Mutations in an antibody Fv designed against a Pseudonocardia core-binding domain protein

The target is a core-binding (CB) domain-containing protein from Pseudonocardia, possibly just one domain of it. The site is largely helical, with hydrophobic side chains lying beside charged ones.

Target sequence: MEPQPVTEDPAGPADGVTNRLEPYVAWLATQIGDEATRRRYREVAEAFLRFSAADRGAPGTRGQRFVVAHRDRAAPETTRAAMDRLVEYDAVVRCTLPFDT

Starting Fv: VH: QVQLVQSGAEVKKPGASVKVSCKGSGYNFDEYHIHWVRQAPGQRLEWIGEINPLFGFTKYNQKFKGRVTLTVDISASTAYMELSSLRSEDTAVYYCARLLGLRKISGDADIWGQGTLVTVSS VL: DVVMTQSPLSLPVTPGEPASISCRSSQSLLANNGINALNWYLQKPGQSPQLLIYGASNRFSGVPDRFSGSGSGTDFTLKISRVEAEDVGVYYCMQALQVPLTFGQGTKVEIK

Structure prediction before any mutation:
Amino acid sequence: MEPQPVTEDPAGPADGVTNRLEPYVAWLATQIGDEATRRRYREVAEAFLRFSAADRGAPGTRGQRFVVAHRDRAAPETTRAAMDRLVEYDAVVRCTLPFDT
Amino acid sequence: QVQLVQSGAEVKKPGASVKVSCKGSGYNFDEYHIHWVRQAPGQRLEWIGEINPLFGFTKYNQKFKGRVTLTVDISASTAYMELSSLRSEDTAVYYCARLLGLRKISGDADIWGQGTLVTVSS
Amino acid sequence: DVVMTQSPLSLPVTPGEPASISCRSSQSLLANNGINALNWYLQKPGQSPQLLIYGASNRFSGVPDRFSGSGSGTDFTLKISRVEAEDVGVYYCMQALQVPLTFGQGTKVEIK
């Protein structure tokens, strides 16, 4: 079976998730030298935003429910590590300026 | 123009719940935390909690544990605060705010809604 | 919780005279980036709070230069070099270092 050409990529990306995560990705680059790890954490954050947009459950358990829902893509321990960085970033933006460009 | 516009005043009975809305305009709503702060008559400002609209992460003042829920609707650029099991001491003006934390940039970062009076009386 | 203590709680002033408000915190507000996480707000009668000073000493955009903030660690001061009638209201300090965010009791400034 011949793979179909990708005719367009409506930015993720129709939901704009990649653009909204640019500041987080920039912050990751200051924290983590390993590119494969940064790519993995970005992918988890993108998946989490998409999960969150569709989620109708209680907000307080969303992170835990996401880790379970994402288990077919990554082991729960790996997903939690990525989510811990996202939580850390959230605390940084409350208390400090965004990264220099 | 950057602004936060809140829903109108509410009168409630003890034991009821209230949900206050806060609509942001003139800026990218998901780039800033929304804080909720209340002020009972003649009292100091009291922080209730905060939400990151982008990730949905919340922090709550433990004083309100179990009674407050913060949510957002990104597509409507609107944050919500729901307070349950209301008591007479919950009578206050409730504000939403985009607070400037430790930001180096001054300018237009700190914006408050007009406030929503919630009166709890039997 | 970080306890914020203001003094005085009531400050009657004569127009044209200086005013000074003290705010003390139960813990240091000096963040890892060298900035004190201390803001000053003015709540004019019937209005929402408005930011005057952030980071202990930085004047917010549009705030007159008669307002200045100083201090570090646990001891902070807001000064008004010459009070005007429009400066009446309640002044609050707030710490933004850790949750829960906490405010001082407020200082009511009024014309005597």
């Amino acid at each position: 079976m011949e793979p179909q050409p990708v005719t367009e990529d409506p930015a993720g990306p129709a939901d704009g998730v990649t653009n909204r995560l640019e500041p987080y990705v920039a912050w990751l680059a200051t924290q983590i030298g390993d590119e494969a790890t940064r790519r993995r954490y970005r992918e988890v954050a993108e998946a989490f935003l998409r999960f969150s947009a569709a989620d109708r459950g209680a907000p307080g358990t969303r992170g835990q429910r996401f880790v379970v829902a994402h288990r077919d893509r990554a082991a729960p321990e790996t997903t939690r590590a990525a989510m811990d960085r996202l939580v850390e970033y959230d605390a940084v933006v409350r208390c400090t300026l965004p990264f220099d460009t | 123009q950057v602004q936060l516009v809140q829903s109108g005043a509410e009168v409630k009975k003890p034991g009821a719940s209230v949900k206050v809305s806060c609509k942001g305009s003139g800026y990218n709503f998901d780039e800033y935390h929304i804080h909720w702060v209340r002020q009972a008559p003649g009292q100091r400002l009291e922080w209730i909690g905060e939400i990151n609209p982008l990730f949905g992460f919340t922090k709550y003042n433990q004083k309100f544990k179990g009674r407050v829920t913060l949510t957002v609707d990104i597509s409507a650029s609107t944050a919500y605060m729901e307070l349950s099991s209301l008591r007479s001491e919950d009578t206050a003006v409730y504000y939403c705010a985009r607070l400037l934390g430790l930001r180096k940039i001054s300018g237009d970062a700190d914006i408050w809604g007009q406030g929503t009076l919630v009166t709890v009386s039997s | 919780d970080v306890v914020m203590t203001q003094s005085p709680l009531s400050l009657p002033v004569t127009p044209g005279e200086p005013a000074s408000i003290s705010c003390r915190s139960s813990q240091s507000l000096l963040a890892n980036n060298g900035i004190n996480a201390l803001n000053w707000y003015l709540q004019k009668p019937g209005q929402s709070p408005q930011l005057l000073i952030y980071g202990a000493s930085n004047r917010f955009s549009g705030v007159p230069d008669r307002f200045s903030g100083s201090g570090s660690g646990t001891d902070f001061t807001l000064k008004i070099s010459r009070v005007e009638a429009e400066d009446v209201g309640v002044y609050y300090c707030m710490q933004a270092l850790q949750v829960p965010l906490t405010f001082g009791q407020g200082t009511k400034v009024e014309i005597k």

All structures here are modelled, and each mutation's effect is inferred from the models rather than measured. Numbering runs sequentially along each chain, not by an antibody scheme. Each variant is compared with the baseline, the best design so far, which is initially the starting Fv.

Variant 1 is heavy-chain p.His33Ser + p.Leu54Tyr. His33, in CDR-H1, hydrogen-bonds to target Asp90 and rests against Arg94, while Leu54, in CDR-H2, contacts target Arg20 and Leu49. When introduced into this binder, the pair is predicted to impair binding severely. No reliable pose emerges. Serine may be too short to reach the aspartate, or tyrosine too bulky for the leucine's place.

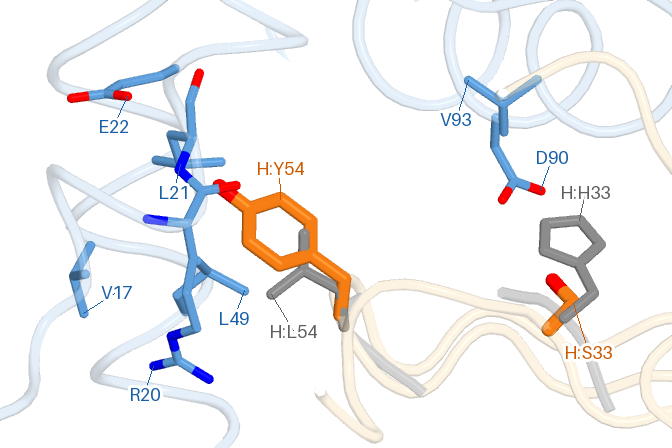
Heavy-chain p.His33Ser + p.Leu54Tyr overlaid on the baseline pose, with old side chains gray, new ones orange, and target residues including Arg20, Leu49 and Asp90 blue. Dashes in these pictures mark polar contacts in a single prediction; some don't hold up in repeat predictions, and the text doesn't count them.

Variant 2 is heavy-chain p.Leu102Phe + light-chain p.Val99Tyr. Leu102, in CDR-H3, lies against target Cys95, and Val99, in CDR-L3, grazes target Arg94. Versus the baseline, this variant is predicted to be the weaker binder. Its contacts are uncertain, but one or both rings may fit poorly where smaller aliphatic groups sat.

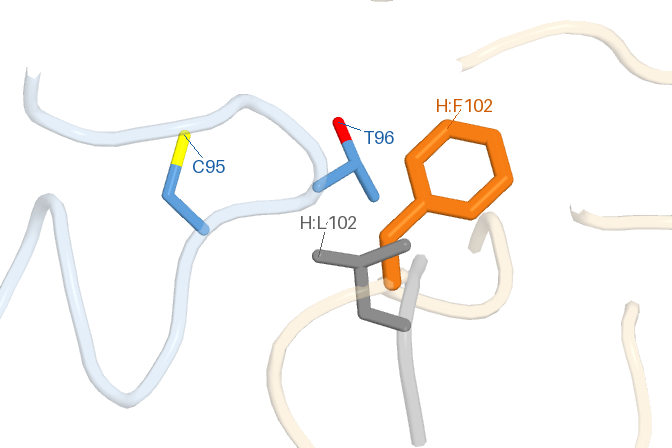
Heavy-chain p.Leu102Phe beside target Cys95 and Thr96.

Variant 3 is heavy-chain p.His33Ala + p.Arg103Ile. His33 engages target Asp90 and Arg94, and Arg103, in CDR-H3, leans on target Leu97. The computed binding call is a large loss. The model cannot place the Fv with confidence. Alanine has no side-chain hydrogen bond to offer the aspartate, a plausible cost, although the isoleucine may contribute.

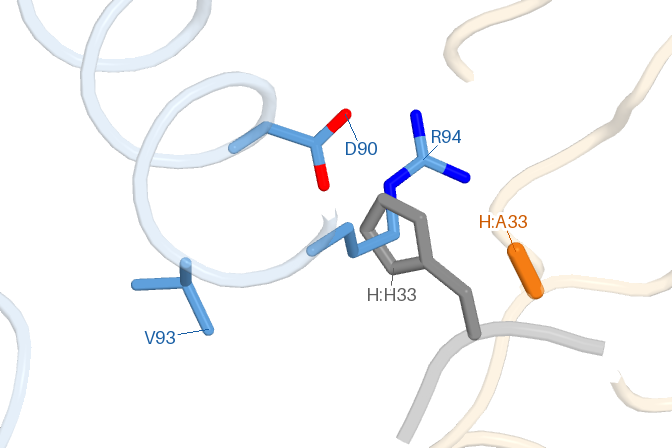
Heavy-chain p.His33Ala with target Asp90, Val93 and Arg94.

Variant 4 is heavy-chain p.Phe57Leu + p.Leu102Phe. Phe57, in CDR-H2, sits among target Phe48, Met83, Leu86, Val87 and Asp90, and Leu102 meets target Cys95. With these mutations, the binder is expected to hold the target far less firmly. The pose is unresolved. Variant 2 shares p.Leu102Phe and suffers less, hinting that leucine cannot cover the broad hydrophobic patch as the ring at position 57 does.

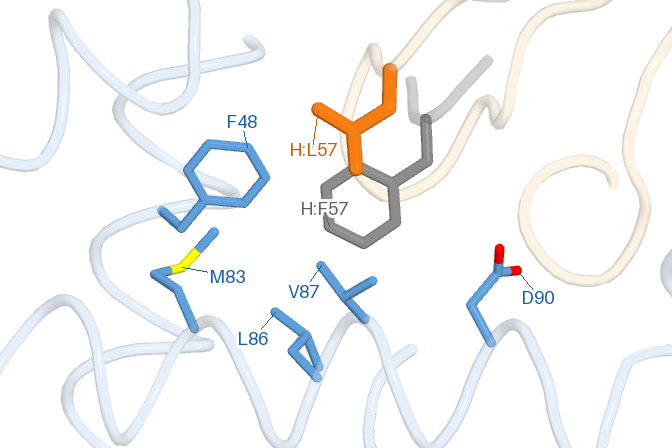
Heavy-chain p.Phe57Leu among target Phe48, Met83, Leu86, Val87 and Asp90.

Variant 5 is heavy-chain p.Asp30Gln + p.Leu54Asp. Asp30, in CDR-H1, forms a salt bridge with target Arg20, and Leu54 touches that arginine and target Leu49. The predicted effect on binding, judged against the baseline, is a reduction. No dependable contacts can be read. The relocated negative charge may not compensate for losing both the original ion pair and a nonpolar contact.

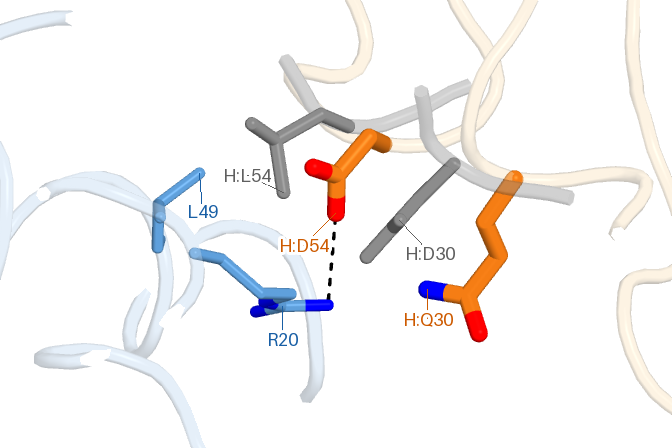
Heavy-chain p.Asp30Gln + p.Leu54Asp near target Arg20 and Leu49.

Variant 6 is heavy-chain p.Glu50Gln + p.Leu102Ile. Glu50, in CDR-H2, makes a salt bridge with target Arg94, and Leu102 contacts target Cys95. Introduced together, the mutations greatly impair predicted binding. The complex is poorly defined. Both roughly preserve size, so the lost charge is the likelier cause, though isoleucine's different branching could matter.

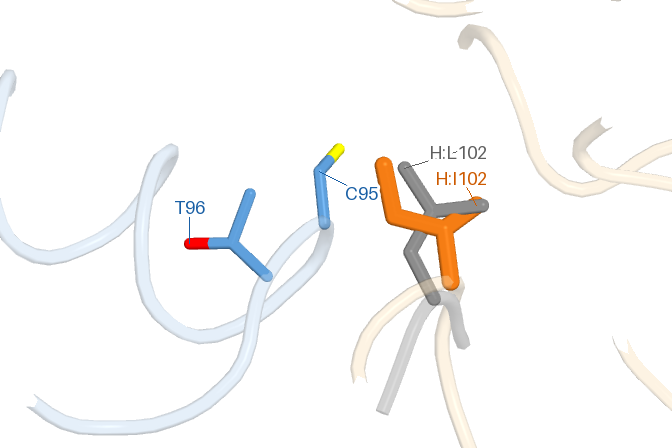
Heavy-chain p.Leu102Ile overlaid on the baseline pose, by target Cys95 and Thr96.

Variant 7 is heavy-chain p.Asp30Leu + p.Leu102Arg, replacing the partners of target Arg20 and Cys95, respectively. Against the baseline, it is modelled as the weaker binder. Its placement is uncertain. Leucine cannot keep the salt bridge, and arginine brings positive charge to a nonpolar contact near target Arg94, so either could be responsible.

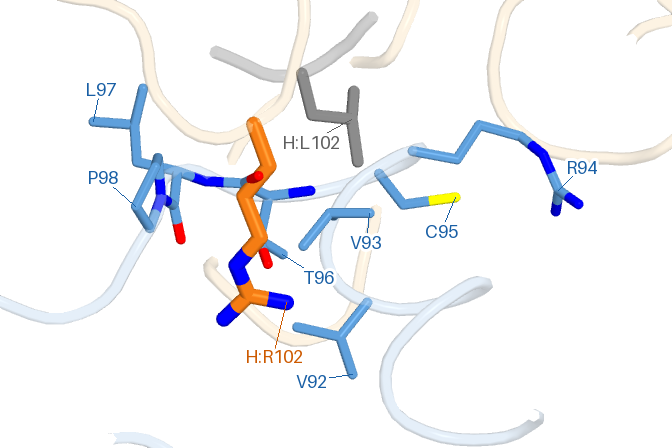
Heavy-chain p.Leu102Arg overlaid on the baseline pose, along target Val92 to Pro98.

Variant 8 is heavy-chain p.Gly101Leu + light-chain p.Val99Leu. Gly101 in CDR-H3 and Val99 in CDR-L3 each only brush target Arg94. The computed binding call is a gain, and this becomes the baseline. Both leucines now pack against that arginine, whose long hydrocarbon stem can accept nonpolar neighbours. This probably explains the gain, though their shares cannot be separated. Heavy-chain Glu50 also ends up near target Asp90, a potentially repulsive pairing.

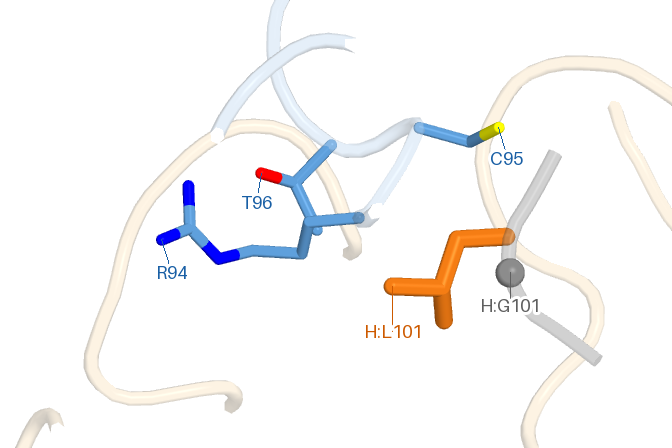
Heavy-chain p.Gly101Leu with target Arg94, Cys95 and Thr96.

Variant 9 is heavy-chain p.His35Trp + p.Leu54Tyr. His35, in CDR-H1, has no consistent target contact, while Leu54 rests on target Arg20 and Leu49. With this pair, the binder is predicted to hold the target much less firmly. There is no trustworthy pose. Tyrosine may crowd the interface, as suspected in variant 1, and tryptophan may disturb the Fv's own packing.

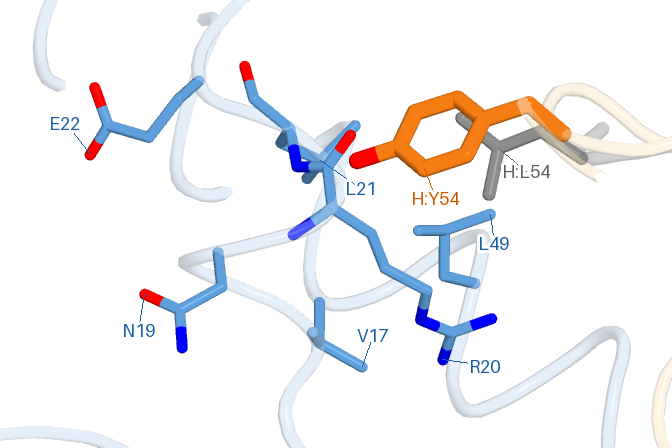
Heavy-chain p.Leu54Tyr overlaid on the baseline pose, near target Arg20, Leu21 and Leu49.

Variant 10 is heavy-chain p.Glu31Gly + p.Gly56Val. Glu31, in CDR-H1, skims target Val93, and Gly56, in CDR-H2, makes no lasting contact. The predicted effect on binding is a large improvement, and both mutations join the baseline. Gly31 still only skims the valine, but the backbones of heavy-chain Val56 and Phe55 now hydrogen-bond to target Arg62. Valine, being less flexible than glycine, may hold the loop in a suitable shape. Removing the glutamate could also help, and neither mutation is tested alone.

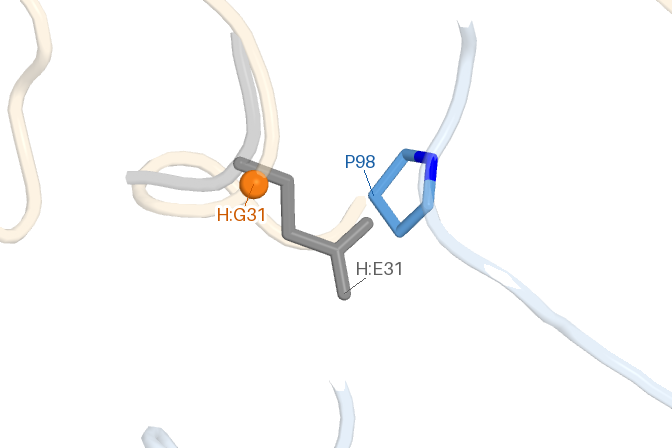
Heavy-chain p.Glu31Gly with target Pro98.

Variant 11 is heavy-chain p.Gly31Leu + p.Phe55Ile. Gly31 lightly touches target Val93. Phe55, in CDR-H2, nestles among target Leu21, Phe48, Leu49, Leu86 and Tyr89, with its backbone bonded to Arg62. In this binder, the pair is expected to impair binding sharply. The new contacts are unresolved. Isoleucine may underfill the ring's hydrophobic pocket, and position 31 may favor glycine's small size.

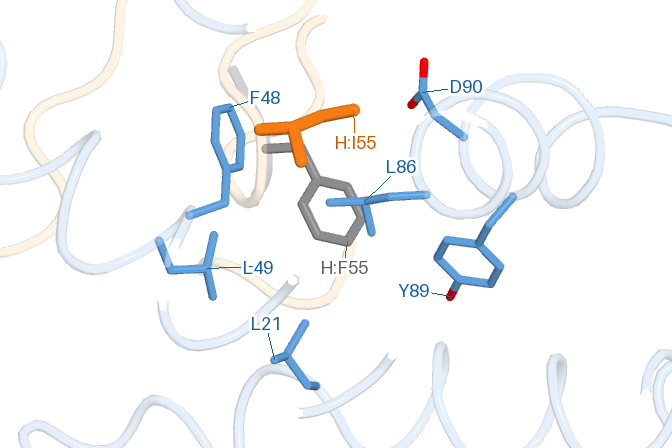
Heavy-chain p.Phe55Ile among target Leu21, Phe48, Leu49, Leu86 and Tyr89.

Variant 12 is heavy-chain p.Gly31Ile + p.Phe55Tyr, altering the same glycine by target Val93 and the same pocket-filling ring. Versus the baseline, it is predicted to be much the weaker binder. No settled pose results. Burying a hydroxyl among nonpolar residues could be costly, but the added bulk at position 31 again confounds the reading.

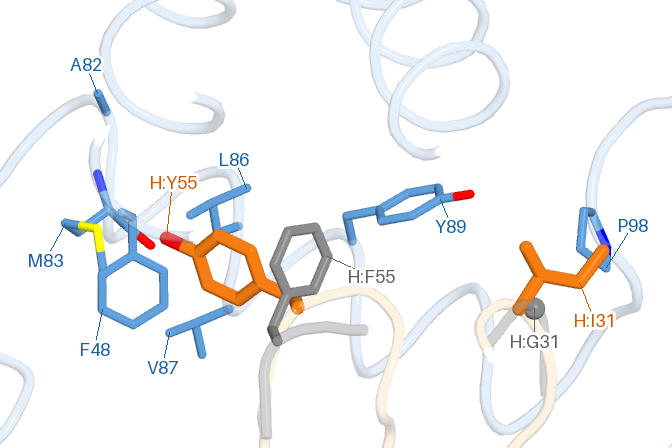
Heavy-chain p.Gly31Ile + p.Phe55Tyr overlaid on the baseline pose, with target Phe48, Leu86, Tyr89 and Pro98.

Variant 13 is heavy-chain p.Glu50Tyr + p.Ile105Met. Glu50 pairs with target Arg94 while lying near Asp90, and Ile105, in CDR-H3, just reaches target Thr96. The modelled binding call is a large loss. The geometry is uncertain. Replacing the salt bridge with a bulky ring probably costs more than is saved by easing repulsion from the aspartate, while methionine's part is unknown.

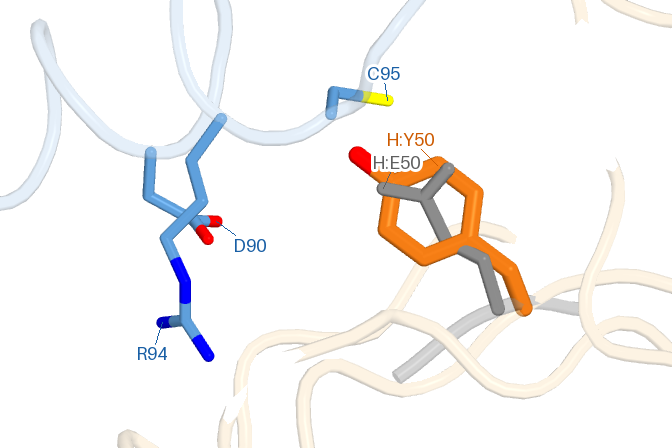
Heavy-chain p.Glu50Tyr with target Asp90, Arg94 and Cys95.

Variant 14 is heavy-chain p.Leu54Ala + light-chain p.Leu99Val. Leu54 contacts target Arg20 and Leu49, and Leu99, here returned to its starting residue, lies against target Arg94. With both shortened, the binder is predicted to hold the target far less firmly. The model offers no reliable arrangement, but lost packing at either place is a reasonable explanation.

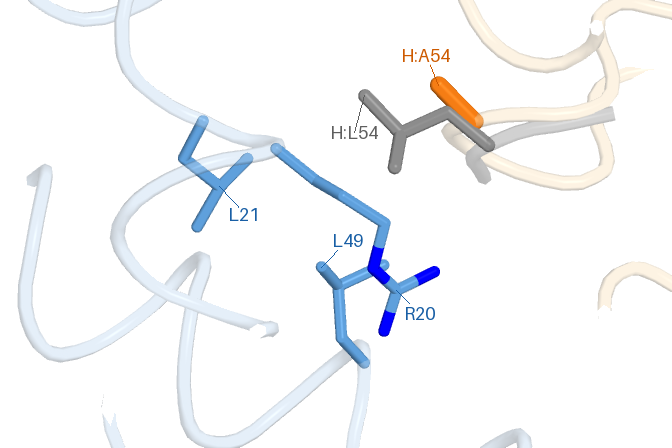
Heavy-chain p.Leu54Ala overlaid on the baseline pose, by target Arg20, Leu21 and Leu49.

Variant 15 is heavy-chain p.Tyr32Gln + p.Phe57Tyr. Tyr32, in CDR-H1, has no regular target partner, whereas Phe57 covers target Phe48, Leu86, Val87 and Asp90. The computed effect on binding is a steep reduction. The pose is unclear. The mostly nonpolar patch may not accommodate a hydroxyl, or CDR-H1 may depend on its tyrosine for shape.

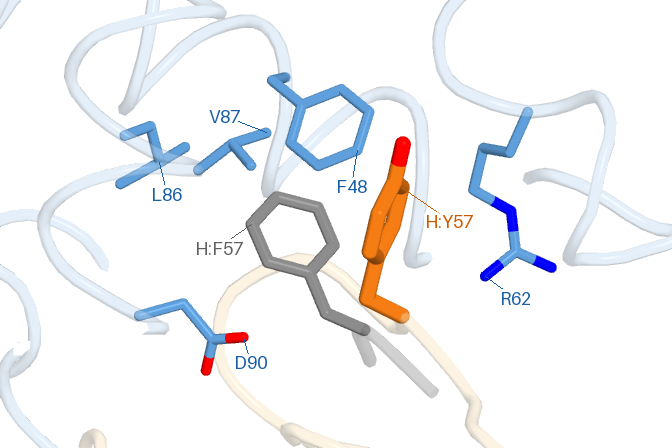
Heavy-chain p.Phe57Tyr with target Phe48, Arg62, Leu86, Val87 and Asp90.

Variant 16 is heavy-chain p.Glu50Gln + p.Leu54Trp. Glu50 forms the ion pair with target Arg94, and Leu54 sits against target Arg20 and Leu49. Once introduced, these mutations strongly impair modelled binding. New contacts cannot be assigned. Neutralizing the glutamate echoes variant 6, and a large ring at position 54 echoes variants 1 and 9, so both may contribute.

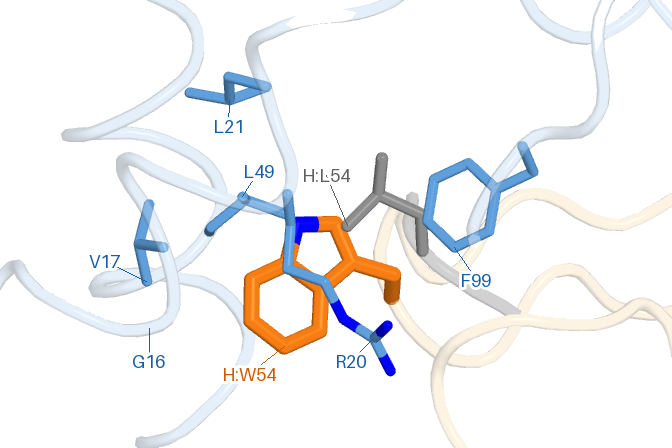
Heavy-chain p.Leu54Trp near target Val17, Arg20, Leu21 and Leu49.

Variant 17 is heavy-chain p.His33Glu + p.Val56Gln. His33 hydrogen-bonds to target Asp90 and contacts Val93 and Arg94, while the Val56 backbone bonds to target Arg62. Compared with the baseline, this is expected to be a far weaker binder. No clear pose is found. Glutamate may repel the aspartate, and glutamine may restrain CDR-H2 less well than valine.

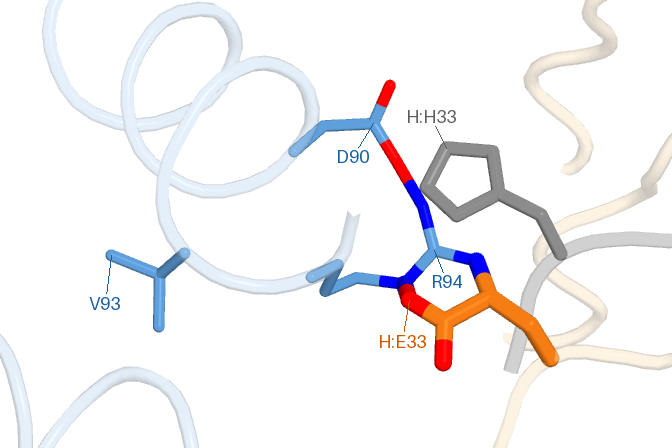
Heavy-chain p.His33Glu with target Asp90, Val93 and Arg94.

Variant 18 is heavy-chain p.Tyr32Met + p.Arg98Met. Neither Tyr32 in CDR-H1 nor Arg98 in CDR-H3 touches the target consistently. The predicted binding call is a loss. Neither methionine makes a stable contact, so the interface does not explain the result, although an indirect effect on loop support is possible.

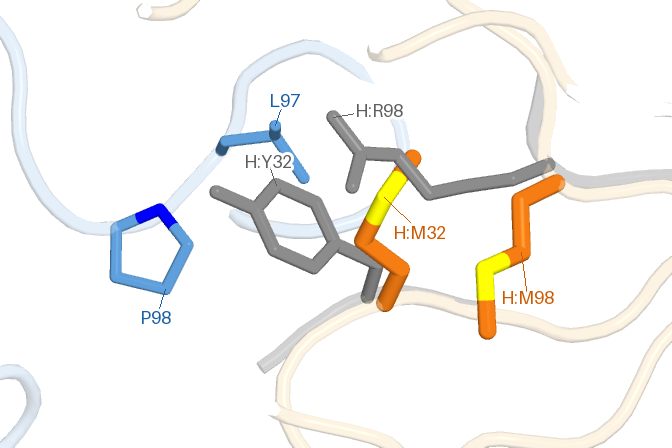
Heavy-chain p.Tyr32Met + p.Arg98Met with target Leu97 and Pro98.

The best design overall is variant 10, which carries heavy-chain p.Glu31Gly + p.Gly56Val + p.Gly101Leu and light-chain p.Val99Leu. Its interface is modelled with confidence, and its predicted binding is far better than that of the starting Fv.

Final Fv: VH: QVQLVQSGAEVKKPGASVKVSCKGSGYNFDGYHIHWVRQAPGQRLEWIGEINPLFVFTKYNQKFKGRVTLTVDISASTAYMELSSLRSEDTAVYYCARLLLLRKISGDADIWGQGTLVTVSS VL: DVVMTQSPLSLPVTPGEPASISCRSSQSLLANNGINALNWYLQKPGQSPQLLIYGASNRFSGVPDRFSGSGSGTDFTLKISRVEAEDVGVYYCMQALQLPLTFGQGTKVEIK

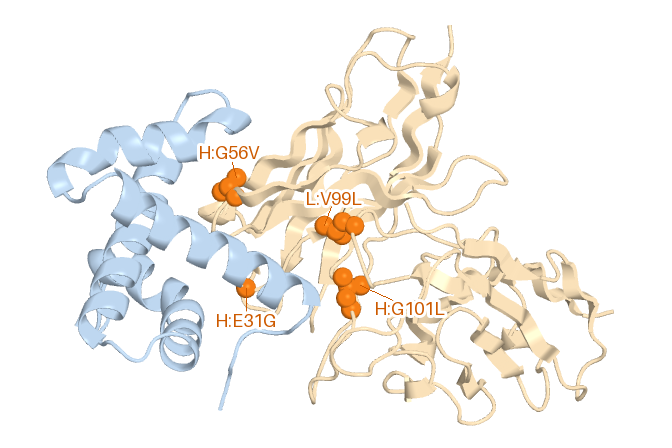
The whole final complex, with the target pale blue, the binder pale orange, and side chains that differ from the start as orange spheres.

Against this target, the predictions favor a hydrophobic CDR-H2. Heavy-chain Phe55 and Phe57 cover the surface around target Phe48 and Leu86, and the medium-sized heavy-chain Leu54 fits against target Arg20 and Leu49. The loop's backbone also bonds to target Arg62, an interaction that appears when heavy-chain Val56 and Gly31 arrive together.

The charged parts of the site favor matched partners. Heavy-chain His33 and Asn52 hydrogen-bond to target Asp90, while the acidic heavy-chain Asp30 and Glu50 pair with target Arg20 and Arg94, respectively. Leucines complete this region, with heavy-chain Leu101 and light-chain Leu99 against target Arg94 and heavy-chain Leu102 against target Cys95.

On the heavy chain, the predictions disfavor removing those acids, replacing His33 or Leu102, exchanging either phenylalanine for tyrosine or an aliphatic residue, and making position 54 aromatic, tiny or acidic. Even residues without steady contacts, such as heavy-chain Tyr32 and Arg98, may be worth keeping. Because every variant changes a pair of residues, each single-position preference remains an inference.